The target is an AB hydrolase-1 domain-containing protein from unclassified Elusimicrobiota. Its site is a largely helical surface with adjoining loops, rich in aromatic and aliphatic side chains.

Target sequence: MKFVFLPGMDGTGMLFEPLTRIWPKKEPPPVVISYPSDRFLNYDELDRYVRPKLPTDEPYVLVAESFGGPLAMRIAADKPPRLRGLVLSATFVRNPKGWIGTLGDFIVGPYLFRQPYFNIVGRWVMQAQGLPGWQIDFLLQAMGHDRPEILAARLKEALEVDALADLKNCPVPVLCLYAERDLLVSKRCRELIGEATPNVRLVGFDTPHFLLQAKPAEALHEIQAFTQALGK

Starting design, an 82-residue minibinder: KIIHNPREFRFYLQMGFAMQKNFKGLSAEEFERLFNKLIEHPDPREAVFKYKDEFNITEEQLRGFLEDLREADRRIAEDDDD

Folding the sequences together gives this model.
Amino acid sequence: MKFVFLPGMDGTGMLFEPLTRIWPKKEPPPVVISYPSDRFLNYDELDRYVRPKLPTDEPYVLVAESFGGPLAMRIAADKPPRLRGLVLSATFVRNPKGWIGTLGDFIVGPYLFRQPYFNIVGRWVMQAQGLPGWQIDFLLQAMGHDRPEILAARLKEALEVDALADLKNCPVPVLCLYAERDLLVSKRCRELIGEATPNVRLVGFDTPHFLLQAKPAEALHEIQAFTQALGK
Amino acid sequence: KIIHNPREFRFYLQMGFAMQKNFKGLSAEEFERLFNKLIEHPDPREAVFKYKDEFNITEEQLRGFLEDLREADRRIAEDDDD
């Protein structure tokens, strides 16, 4: 089975490396798509950007993390002919009103993503979740590939999105991997995913937000089990 | 310090934004020092009065900061995602 990976807010795909490093050598190599680092694309534009990169002559599964979830839902809603499954990791169909209300007018300030504030508050955000220093450094390196304005626009896009209709129109089985200690994506977000489609399996991980980096072997096991079920 | 309470996490995140918005005269080093002092104190609203003279925070900047924190508390209290 071919797997296509859609990154989170960093847009680089490098955060999938802990998972792709352990990918079975007998399987087709995963395709990791990156988003442009020099301009902002909203979800509709990302949908058009990603489509030419999708397999056309073989079956595949989309794997999306966080920011990438609504994009994958948008792609699936258009019913691409070779898509066989959707894996959603630490993601949302929409952000709850409370999260948007909490951030309010602060949501789009590029200053949080600009140095030196990104190293101060951004590092604290990751430390507060209990991430080890190597993972924090890895995340900050990935986010550093993007201009602060692009990161701010991606955050705004993610907090304003409503992909519920797209997920309801998803024609394939869904595996939802969620982080039980997630401070960024609330429990309500995974509940909405579970409510949107009857063809969903939810699997909880005892991790902070970045479950694919924290427990890559366990995530691979669940993805493999999901893929085997697709063949039945 | 690991934070387990989503409301506490959201409050400190909002405090960082409020500092950035209202305390524009701070150097990066001063911002980091004040941020760390405020997150370590049981009540950042009391702590900021303790440090305002050290960081040359004007009464107007302080008023703006405290208003932003009051608004953050109000919005977090209306949040039904707990």

All structures and binding effects described here are computed, and none is measured.

## Step 1: I2D and L13E

Against the target, the I2D/L13E variant is predicted to perform far worse than the starting design, which stays. In the starting binder, loop residue I2 rests on target G130, while L13 in helix 1 grazes target W99, L103, V121, W124 and V125. The variant cannot be placed reliably, so its contacts are unknown. Burying a charge among those nonpolar residues is a likely cost, though I2D may contribute.

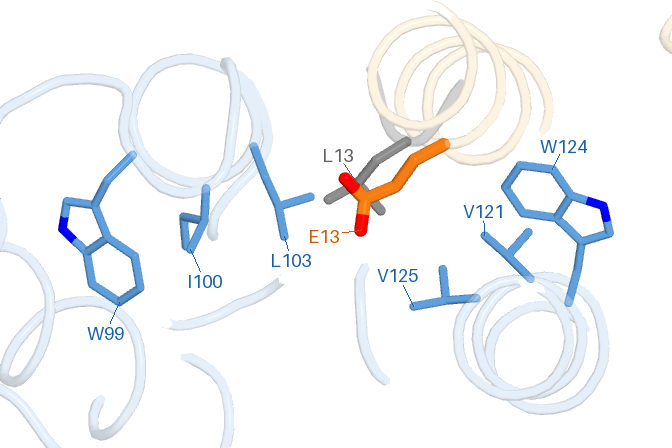
L13E beside target W99, L103, V121, W124 and V125, with the old side chain gray, the new one orange and target residues blue. Dashes in these pictures mark polar contacts in a single prediction; the text counts only contacts that most of the models share.

## Step 2: F17V and L26F

F17V with L26F versus the starting design is a tie in predicted binding, and neither is kept. Binder F17, in helix 1, lies against target L103, F106 and L112, whereas the smaller valine meets V108. Binder loop position 26 only brushes target Y117 with either side chain. One nonpolar contact may be standing in for the others.

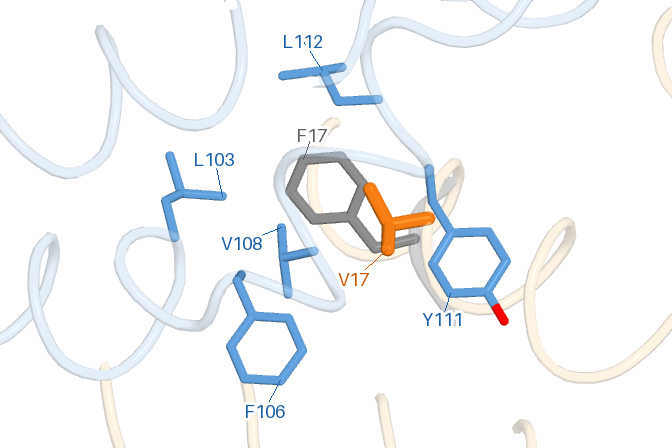
F17V with target L103, F106, V108 and L112.

## Step 3: I2K and F17Y

I2K with F17Y is predicted to weaken binding, so the starting design stays. Binder position 2 still touches target G130. Tyrosine at 17 leaves target L103, F106 and L112 for I107 and Y111, while binder L13 settles against L103. The added hydroxyl may suit the original nonpolar patch poorly, but its effect is not separated from the lysine's.

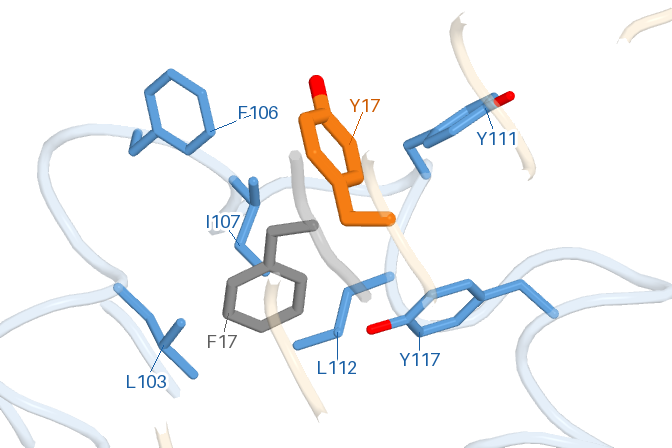
F17Y with target L103, F106, I107, Y111 and L112.

## Step 4: K1R and Q14F

The calculation places K1R with Q14F above the starting design, and both mutations carry forward. Binder Q14, in helix 1, touches target T102 and hydrogen-bonds to its backbone. Phenylalanine gives up that bond but reaches both T102 and F106, and binder R75 gains a salt bridge to target D105. Binder position 1 still only skims target Q127 and A128. Broader nonpolar contact at 14 is a plausible explanation, although neither mutation is tested alone.

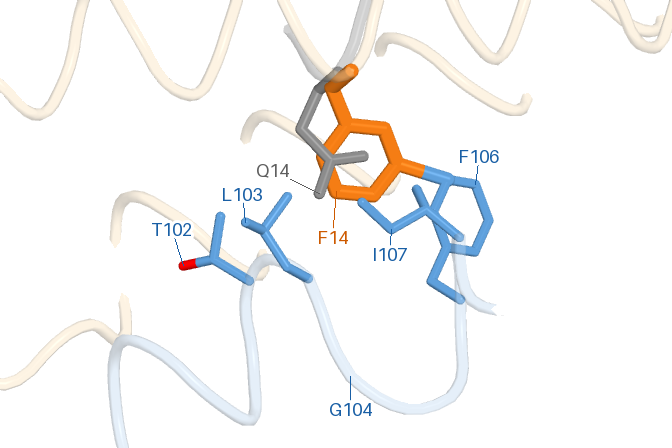
Q14F with target T102, L103 and F106.

## Step 5: F9I and R75K

In the model, the F9I/R75K variant looks like neither a better nor a worse binder than the best design so far, and is set aside. Isoleucine at binder position 9, in helix 1, retains target V125, A128 and L183 but loses W124 and L184. In helix 4, R75K gives up the hydrogen bond to the target's G101 backbone and the D105 salt bridge, lying against T102 and F106. Binder F14 gains target L103, which may help offset the losses.

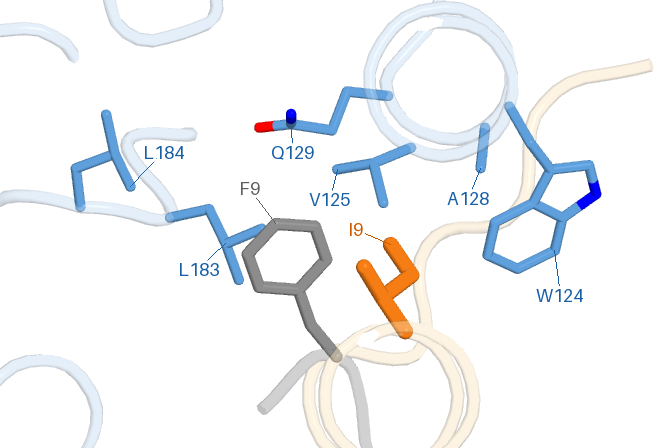
F9I with target W124, V125, A128, L183 and L184.

## Step 6: R10S and E71V

The R10S/E71V variant is expected to perform worse than the best design so far and is dropped. Binder position 10, in helix 1, touches target W99 before and after. In helix 4, valine reaches target F106 where E71 has no lasting partner, and binder F14 gains target L103. However, binder R75 loses its packing and hydrogen bond with target G101. That loss, or the shorter side chain beside W99, may outweigh the gains.

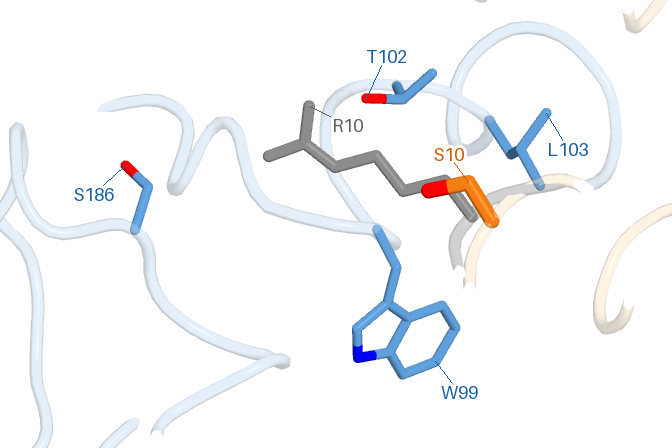
R10S with target W99, T102, L103 and S186.

## Step 7: F9Q and E71D

For F9Q with E71D, the predicted advantage goes to the best design so far, which stays. Glutamine at binder position 9 keeps target A128 and L183 but loses W124, V125 and L184. Position 71 makes no stable contact with either acid. The binder's opening loop also loosens: I2 leaves target G130, and I3 loses its packing and backbone hydrogen bond with A128. Binder R10, L13 and D79 gain contacts, apparently too little to compensate. A polar amide probably fits this nonpolar patch less well than phenylalanine or isoleucine.

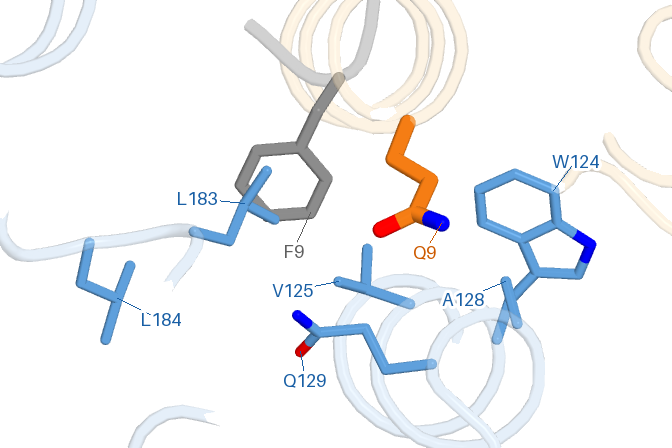
F9Q with target W124, V125, A128, L183 and L184.

## Step 8: R1E and D68H

R1E with D68H is computed to weaken binding and is not kept. Binder position 1 remains at the fringe of target Q127 and A128, and position 68, in helix 4, remains against F106. Elsewhere, binder Q20 loses its hydrogen bond to the target's Y111 backbone, R75 and D79 lose packing against target G101 and G98 respectively, and F14 gains L103. Contacts at the mutated positions do not explain the decline.

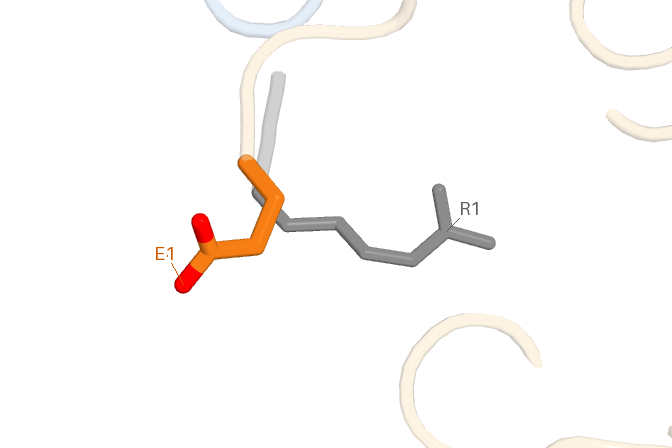
R1E, with no target residue near enough to draw.

## Step 9: L13G and R75F

Modelling places L13G with R75F below the best design so far, so both are discarded. Glycine removes binder L13's contact with target L103 and leaves only a glancing approach to W124. Phenylalanine at binder position 75 meets target W99 and T102 but cannot replace the G101 hydrogen bond or D105 salt bridge. Binder D79 gains target P96. Since step 5 loses those same polar bonds in a tie, suspicion falls on glycine, which has no side chain and tends to destabilize helices.

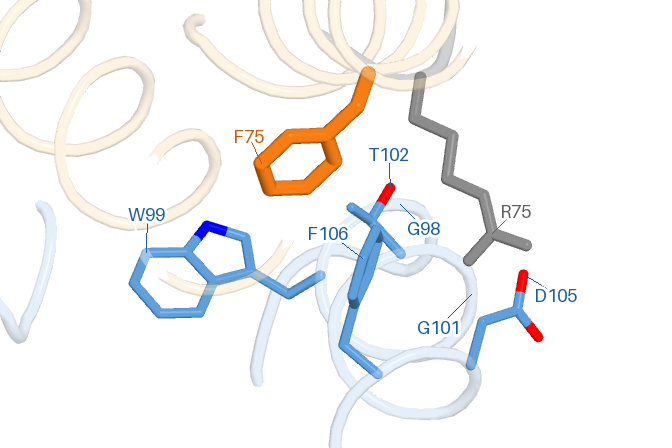
R75F with target W99, G101, T102 and D105.

## Step 10: I39L and I57L

The I39L/I57L variant looks like a better binder than the best design so far in the prediction, and both mutations carry forward. In binder helix 2, I39 hardly reaches target W124, whereas leucine packs against it. Binder loop position 57 has no persistent target contact in either form. Leucine branches farther from the backbone, which may suit both the helix and the tryptophan ring, though an indirect effect from 57 remains possible.

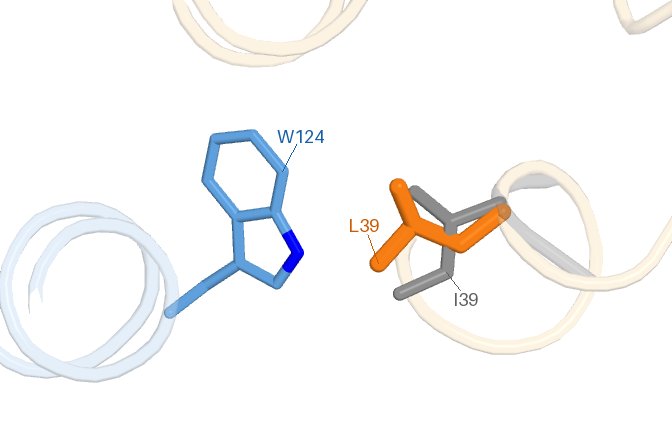
I39L with target W124.

## Step 11: G16Q and F17W

The G16Q/F17W variant is predicted to perform on par with the best design so far and is not adopted. In binder helix 1, glutamine makes fuller contact with target V121 than G16 does. Tryptophan at 17 hydrogen-bonds to the target's F106 backbone and lies against F106 and Y111, leaving L103 and L112. Binder L13 and R75 gain packing, while L26 loses its backbone hydrogen bond to target Y117. Gains and losses appear to cancel.

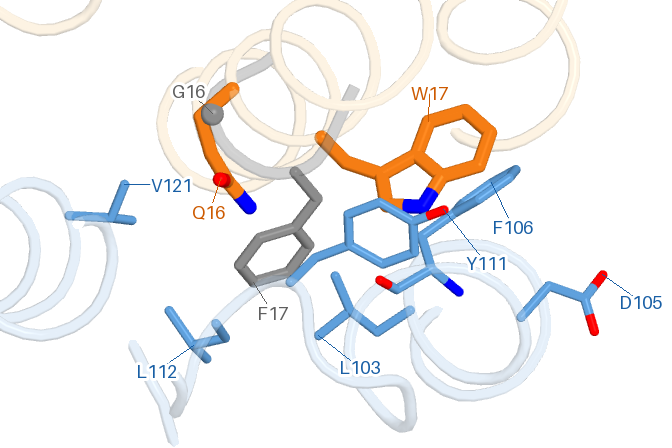
F17W and G16Q with target L103, F106, Y111, L112 and V121.

## Step 12: F31P and D81P

Between F31P with D81P and the best design so far, computed binding favors the latter, which stays. Binder F31, in helix 2, covers target Y117, I120 and V121, while proline reaches P116 and Y117. Nearby, binder L26 loses its bond to Y117 and A28 leaves P116, although M19 and F35 gain packing. In the binder's tail, D81P removes contact with target P96 and a hydrogen bond to S186. Either site could be responsible, and proline may also distort helix 2.

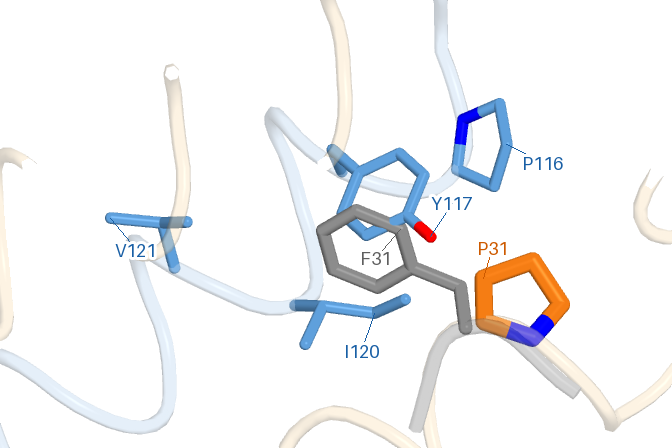
F31P with target P116, Y117, I120 and V121.

## Step 13: P6W and Q20F

P6W with Q20F, both in binder helix 1, is predicted to weaken binding and is dropped. P6 lightly touches target L183, whereas tryptophan spreads over W99, L183, L184, V185 and S186, and binder I3 also gains L183. Phenylalanine at 20 rests against target Y111 and Y117 but loses glutamine's hydrogen bond to the Y111 backbone. Binder L26 loses its bond to Y117 too. The extra bulk may not repay those lost bonds.

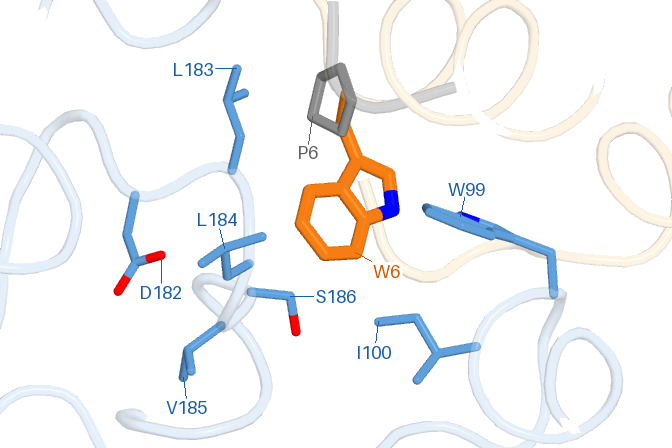
P6W with target W99, L183, L184, V185 and S186.

## Step 14: F17W and E32M

The calculation puts F17W with E32M below the best design so far, and neither is retained. Tryptophan at binder position 17 keeps target F106 but loses L103 and L112, without the hydrogen bond seen in step 11. Position 32, in helix 2, touches target I120 either way. Binder P6 gains target L183, while L13 leaves W99 and D81 loses its bond to S186. Because F17W also appears in a tie, the accompanying mutation seems to matter: G16Q may compensate, or E32M may hurt.

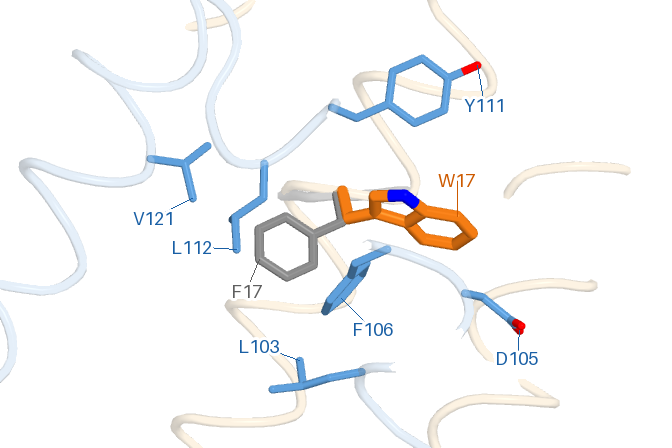
F17W with target L103, F106, Y111 and L112.

## Step 15: L13M and F14L

As modelled, the L13M/F14L variant looks like a far better binder than the best design so far, and both mutations are kept. Binder position 13 shifts from target W99 to V125, and position 14 from T102 and F106 to L103. Along the same helix, binder P6, F9 and F17 gain target L183, Q129 and I107 respectively. Flexible methionine beside a smaller leucine may let helix 1 seat more closely, but the credit belongs to the pair.

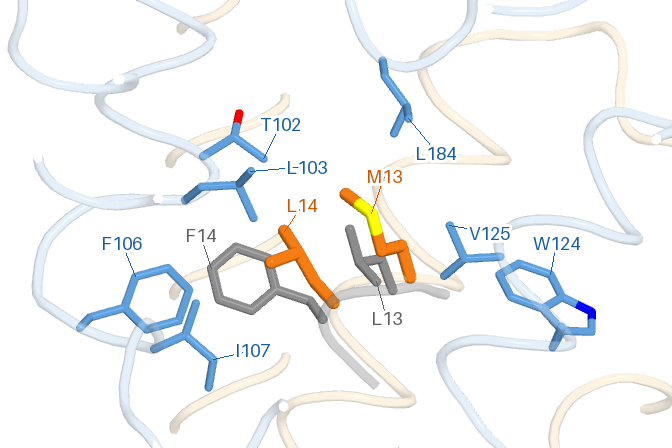
L13M and F14L with target T102, L103, F106 and V125.

## The resulting design

The best design overall comes from step 15. It carries K1R, L13M, Q14L, I39L and I57L relative to the start, is predicted to bind far better, and has a confidently modelled interface.

Final sequence: RIIHNPREFRFYMLMGFAMQKNFKGLSAEEFERLFNKLLEHPDPREAVFKYKDEFNLTEEQLRGFLEDLREADRRIAEDDDD

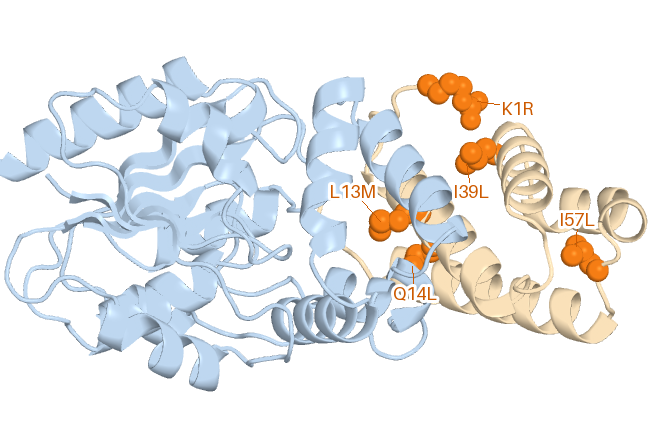
The whole final complex, with the target pale blue, the binder pale orange and side chains that differ from the start as orange spheres.

The predictions favor a nonpolar face on binder helix 1: F9 against target W124, V125, L183 and L184, M13 against V125, L14 against L103, and F17 against I107, L112 and V121. Binder F31, F35 and L39 extend that surface from target Y117 to W124. Hydrogen bonds border it, linking binder I3 to target A128, Q20 to Y111 and L112, K21 to F106, L26 to Y117, R75 to G101, and D81 to S186.

Because the mutations come in pairs, single-position lessons remain inferences. The predictions favor well-fitting hydrophobic side chains over sheer size, as variants with tryptophan at binder position 6 or 17 bring no gain. They disfavor variants with an acid or glycine at 13, a polar side chain at 9, proline at 31, or a ring in place of the hydrogen-bonding glutamine at 20.